Student: The target is the STAS/SEC14 domain-containing protein from Fulvivirga imtechensis AK7.

Target sequence: MNQTLYTSEILNCQYDTETGIFYKYYSGNVEFDDIVYSWNEIIENGLIPQKTRKFLLDYSKANYVSGPETARKIAQFYKQNKRIFSGTKIALIMQRPNQVIFPILVDAECSFMSVKPFYTLNGARDWLS

Starting minibinder: GKEEEIEELLREIYDVLREDYGKTEKKANRVITRLREEKGSDLSAYIKFLKSILNILETAAKN

Modelled complex:
């Protein structure tokens, strides 16, 4: 059963208690600052259920635009929040070639966690299971 | 053939990561490993994918 934890103009967060997956559904134009702001909102308000190890970030309805330098900035954000991200898996739903390089670059910078892009929800869920 | 072209593209991507982005061998190799995991049965589509990745990285390195 999915429980809605957060809603804004560009982001809907839901938690599936059966699988332990924390979902982040993005829409609209999404930039680096939006990603960091939304994570900080979720973290500061204690919205991540305790012991969550599985995240699914769905960008299929979003226009995510960034250069490779943004991957370093996102990786630095994860490094600054190892209390939350160490030992976790983040699956991203991204379908365009220019989108998928960024999670691949982030993963290479963050050996304490796993970050991987997928074309489909089913592939992502299989990897998270 | 296409497999030779794939290996050349991966080598070029590795070189850009090392030379233009300053990645260590370990980090650059991890990126290459992940890019190989994106390979499917359609080799022509995979070549187009790798060319897009190389272009993105080269373009960003000039800016």
């Amino acid at each position: 059963m999915n429980q809605t934890l957060y809603t804004s103009e560009i982001l809907n967060c839901q938690y599936d208690t059966e699988t332990g997956i924390f979902y982040k559904y993005y829409s609209g134009n999404v930039e680096f600052d939006d990603i960091v702001y939304s994570w900080n909102e979720i973290i500061e308000n204690g919205l991540i259920p305790q012991k969550t190890r599985k995240f699914l970030l769905d960008y299929s309805k979003a226009n995510y635009v960034s250069g490779p330098e943004t991957a370093r900035k996102i990786a630095q954000f994860y490094k600054q929040n190892k209390r939350i991200f160490s030992g976790t898996k983040i699956a991203l739903i991204m379908q365009r070639p220019n989108q998928v390089i960024f999670p691949i670059l982030v993963d290479a910078e963050c050996s304490f966690m796993s970050v991987k892009p997928f074309y489909t929800l089913n592939g992502a869920r299989d990897w998270l299971s | 053939g296409k497999e030779e072209e794939i290996e050349e593209l991966l080598r070029e991507i590795y070189d850009v990561l090392r030379e233009d982005y300053g990645k260590t061998e370990k980090k650059a190799n991890r990126v290459i490993t992940r890019l190989r995991e994106e390979k499917g049965s359609d080799l022509s589509a995979y070549i187009k994918f790798l060319k897009s990745i190389l272009n993105i990285l080269e373009t960003a390195a000039k800016n």

Tutor: All the structures and binding outcomes here come from computer prediction rather than measurement.

Student: Is the first edit, I53L, favourable or unfavourable for binding?

Tutor: Unfavourable, by prediction. In the binder's third helix, I53 rests against the target's I101. With leucine, the binder cannot be placed reliably, so the new contacts are unknown. Both residues are hydrophobic and equal in size, suggesting that shape matters here.

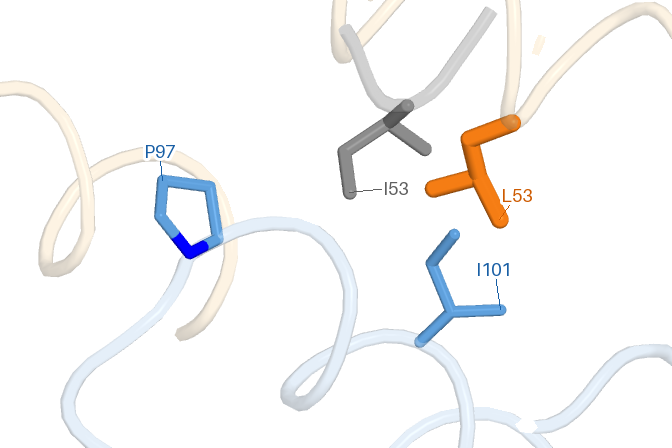
I53L beside target P97 and I101, with the old side chain gray, the new one orange and target residues blue. Throughout, dashed lines are the polar contacts of just the one model drawn; the text goes by what most predictions agree on, which may be fewer bonds.

Student: How does K23M compare with the starting design?

Tutor: It is predicted to bind better and becomes the template. This loop position trades a salt bridge with the target's E109 for contact with its L105, while the binder's Y21 gains a backbone hydrogen bond to target R72. A flexible nonpolar chain probably suits that leucine better than a charged one.

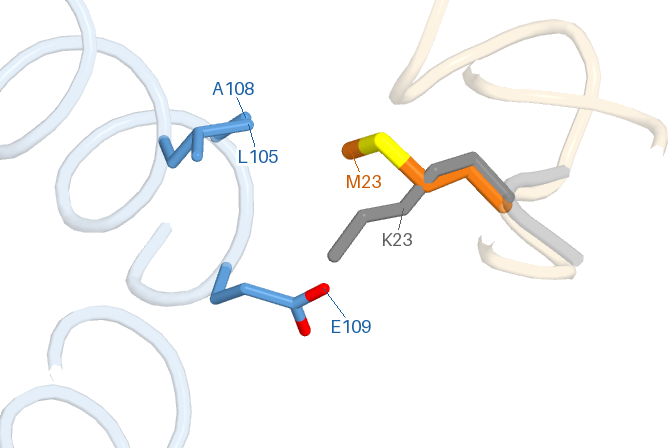
K23M with target L105, A108 and E109.

Student: True or false: E37R/I53Y/L57I costs the binder some binding.

Tutor: True, the predicted loss is large. In the template, E37 in helix two grazes target K116, I53 meets N98 and I101, and L57 in helix three brushes P68, I101 and L105. The variant has no dependable placement. Arginine might repel K116 and tyrosine might crowd the interface, but the edits cannot be judged separately.

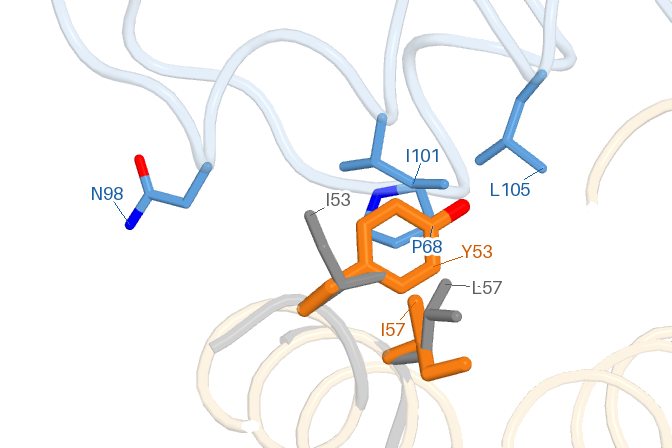
I53Y/L57I superimposed on the template's pose, with target P68, N98, I101 and L105.

Student: Does M23W help or hurt?

Tutor: It hurts predicted binding, so methionine stays. M23 lies against the target's L105, whereas the tryptophan variant's position is uncertain. A broad, rigid ring may not fit where a pliable chain does.

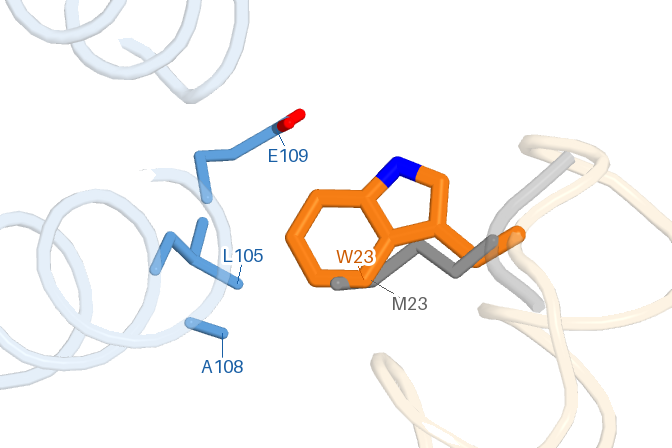
M23W near target L105, A108 and E109.

Student: After I56Y, how does binding compare with the template?

Tutor: It is expected to be weaker. I56, in helix three, touches the target's P68 and N98, and no clear binding arrangement emerges with tyrosine. Perhaps this spot has room only for something compact.

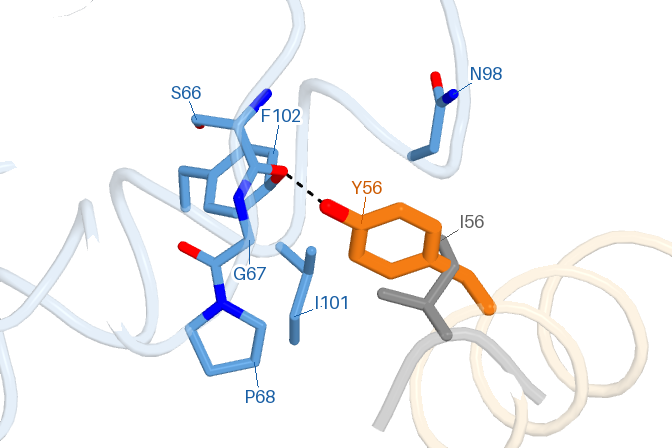
I56Y among target residues including P68, N98 and I101.

Student: Would K27R/L57I/A60I give up any binding?

Tutor: Yes, a great deal in the prediction. K27, in helix two, forms a salt bridge with target E109 while lying near the like-charged K79. L57 lightly meets the hydrophobic surface, and A60, late in helix three, touches target P68. The variant's contacts are unresolved. Arginine keeps the charge, so altered shape is a plausible cause, though at which position is unclear.

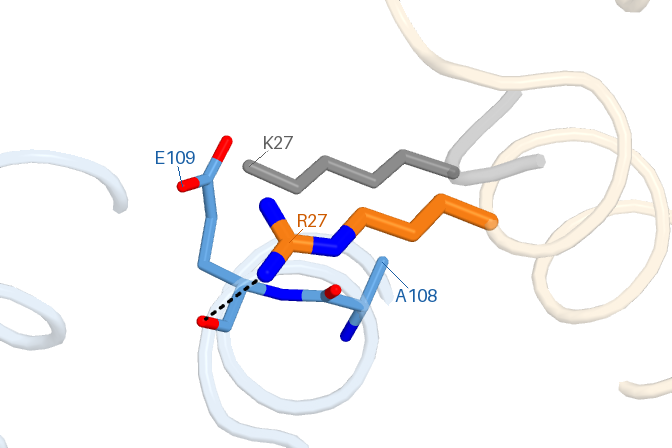
K27R with target A108 and E109.

Student: Is V31K favourable or unfavourable?

Tutor: Strongly unfavourable, as modelled. V31 sits in helix two against the target's I104, and with lysine the complex is no longer well defined. Pressing a charge onto a hydrophobic surface is the likely penalty.

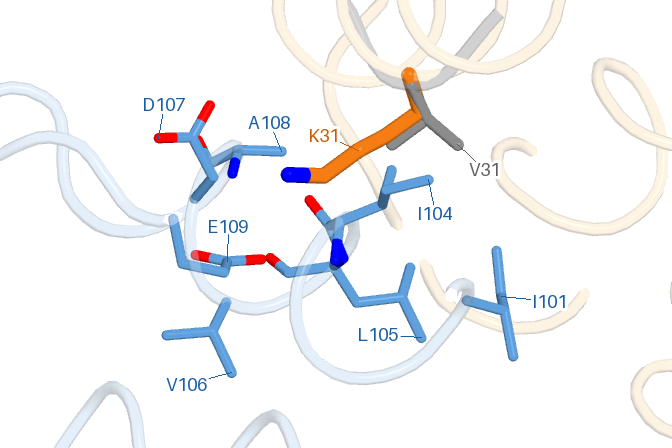
V31K overlaid on the template's pose, with target residues including I101, I104 and L105.

Student: Where does K27G stand against the template?

Tutor: Its computed binding is worse, with no trustworthy placement. Glycine cannot reproduce the lysine's packing and salt bridge with target E109, and it tends to destabilise helices. Either effect could outweigh relief from repulsion by the target's K79.

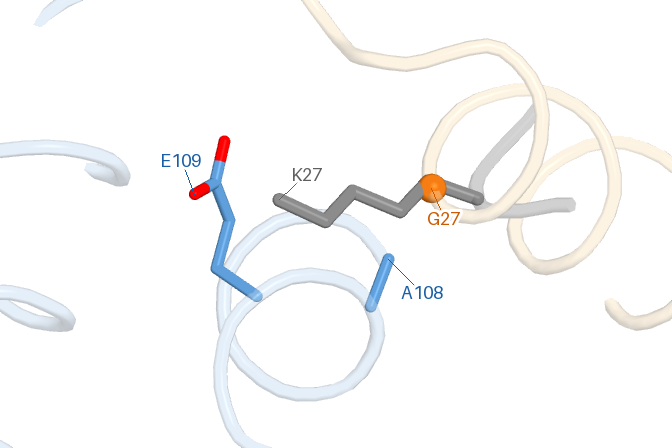
K27G beside target A108 and E109.

Student: True or false: K27L/R34F/I56Q sacrifices binding.

Tutor: True, and heavily, according to the prediction. R34, in helix two, lies on target I104, forms a salt bridge with D107 and hydrogen-bonds to the backbone of V115. Phenylalanine can make neither polar link, leucine cannot pair with target E109, and glutamine brings polarity next to P68. With the variant's position unsettled, any of these could contribute.

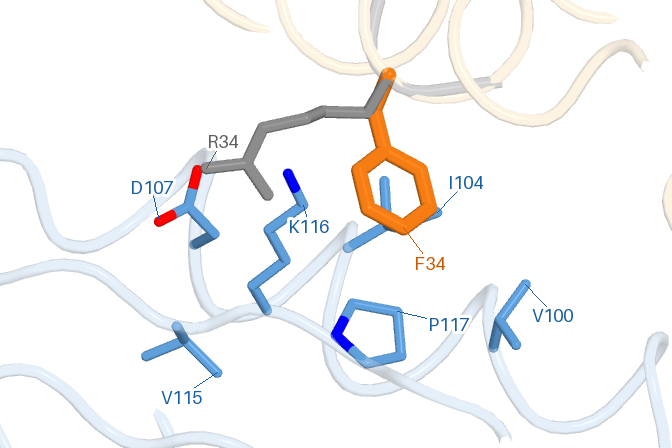
R34F mapped onto the template's pose, with target residues including I104, D107 and V115.

Student: Is F49H good or bad for binding?

Tutor: The predicted effect is very bad. F49, in helix three, covers the target's P97 and V100, and the histidine variant finds no convincing fit. Its smaller, more polar ring is presumably a poor partner for those nonpolar residues.

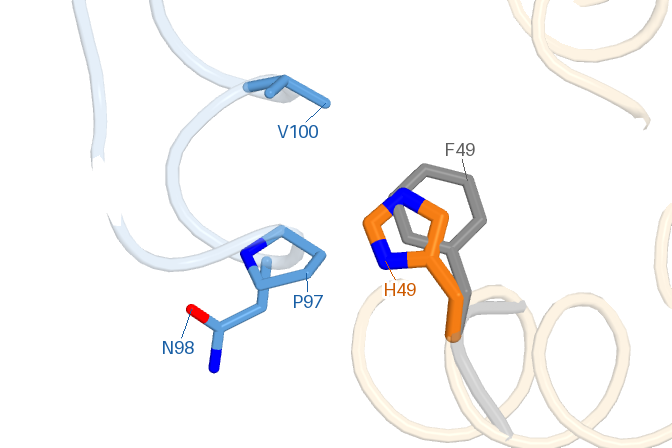
F49H superimposed on the template's pose, with target P97, N98 and V100.

Student: How does G22A/E25K/E38M compare with the template?

Tutor: It is predicted to bind far better and becomes the new template. In helix two, E38 touches target V100 and hydrogen-bonds to Y119; M38 gives up that bond but nestles against V100, P117 and Y119. The binder's L35 now reaches target I104, R34 meets K116 despite their like charges, and K27 is no longer close to K79.

Methionine plausibly suits this largely nonpolar patch. Positions 22, in the loop, and 25, in helix two, make no lasting target contact before or after, but they could affect the binder's fold, so the credit belongs to the set.

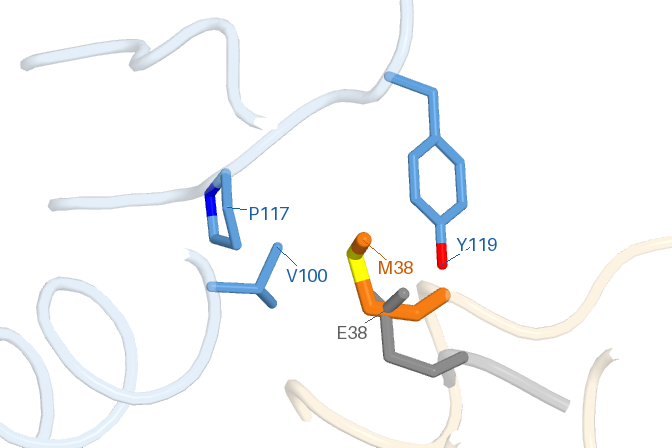
E38M with target V100, P117 and Y119.

Student: Does A60Y cost any binding?

Tutor: No, predicted binding is about the same, and the template keeps alanine. Tyrosine retains the contact with target P68 and extends to G67. There seems to be room here, but little reward for filling it.

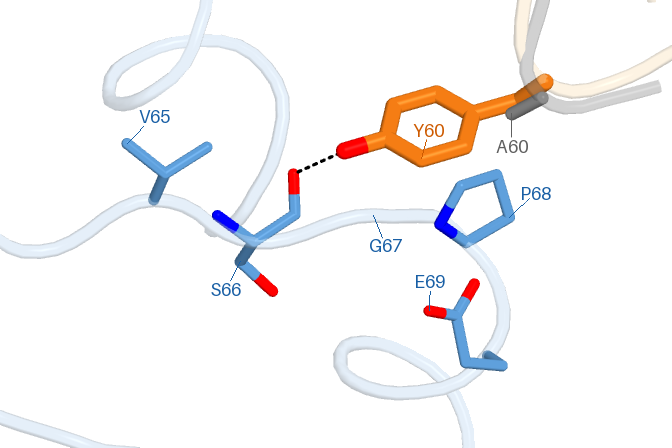
A60Y beside target residues including G67 and P68.

Student: Is I53N favourable or unfavourable?

Tutor: Very unfavourable in the prediction. I53 now lies against target P97 and I101. Asparagine still touches I101 and hydrogen-bonds to its backbone, but loses P97. The binder's I56 also loses P97, and R34 loses its bond to the target's V115 backbone. The new hydrogen bond apparently cannot replace isoleucine's close nonpolar fit.

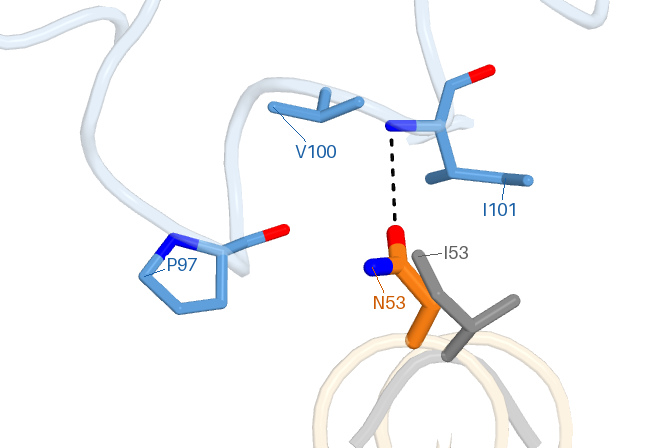
I53N with target P97, V100 and I101.

Student: Following Y21I, how does the binder compare?

Tutor: Its expected binding is much worse. Y21, in helix one, leans on target P68 and has a backbone hydrogen bond to R72, whereas the isoleucine variant cannot be positioned with certainty. Isoleucine has the same backbone atoms, so the missing ring probably matters, perhaps by also holding that backbone in place.

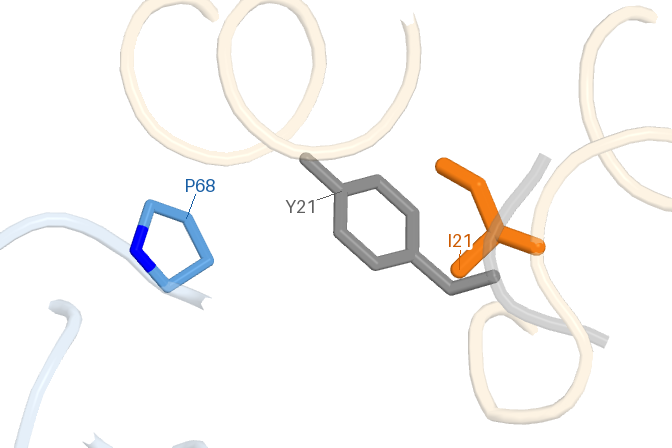
Y21I overlaid on the template's pose, with target P68.

Student: True or false: L17F/R34H/L57F weakens binding.

Tutor: True, the computed drop is steep, and the new contacts are uncertain. L17, in helix one, only skims target L105, and L57 meets I101, so larger rings might crowd both sites. Histidine, shorter than arginine and mostly uncharged, is unlikely to maintain R34's links to target D107 and V115. This trial cannot tell those explanations apart.

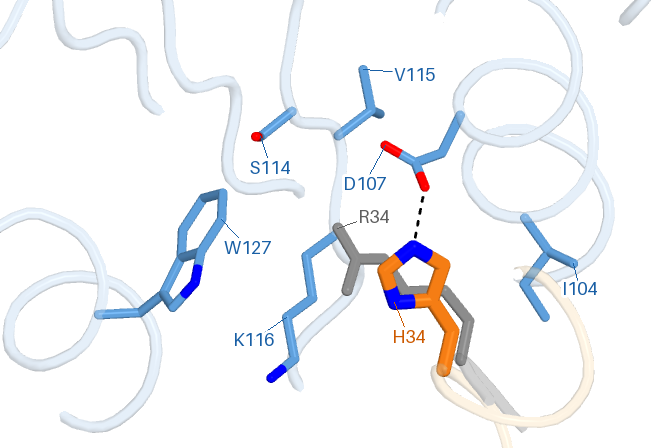
R34H among target residues including I104, D107, V115 and K116.

Student: Does Y21Q/M23Y/F49W help or hurt?

Tutor: It hurts predicted binding badly, leaving no reliable arrangement. Glutamine removes the ring beside target P68, tyrosine adds bulk where M23 now just brushes L105, and tryptophan enlarges the ring over P97 and V100. Each could disturb the fit, but none is isolated here.

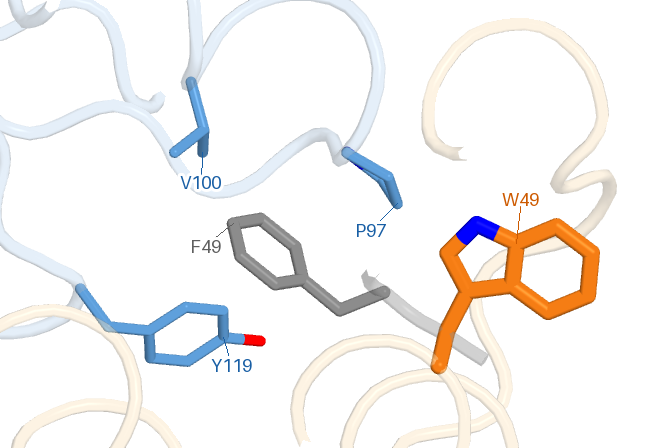
F49W with target P97, V100 and Y119.

Student: Which design is best overall?

Tutor: The one carrying G22A/K23M/E25K/E38M. It is predicted to bind far better than the start, with a confidently modelled interface.

Final sequence: GKEEEIEELLREIYDVLREDYAMTKKKANRVITRLREMKGSDLSAYIKFLKSILNILETAAKN

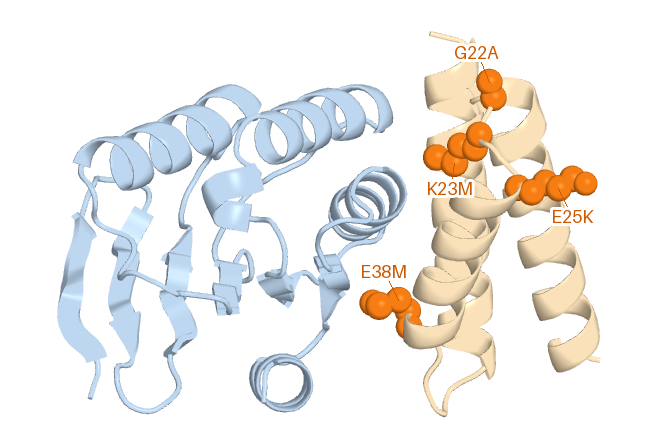
The final complex, with the target pale blue, the binder pale orange and side chains that differ from the start as orange spheres.

Student: What does this target want from a binder?

Tutor: The predictions favor closely fitted nonpolar side chains over the target's P68, P97, V100, I101 and I104. On the binder, that means aromatic Y21 and F49, with compact V31, I53 and I56, supported by L35 and L57. Flexible methionine is favored at 23, near target L105, and appears suitable at 38, against V100, P117 and Y119, although that evidence comes from a combined trial.

Around this surface, the best model pairs opposite charges: binder K27 with target E109, R30 and R34 with D107, and E37 with K116. Of these, only K27 is edited alone, and removing its side chain lowers predicted binding.

The predictions argue against polar or charged replacements at 31, 49 and 53, bulky rings at 23 and 56, and losing the ring at 21. Even leucine for isoleucine at 53 is disfavored, while position 60 accepts tyrosine without a clear gain.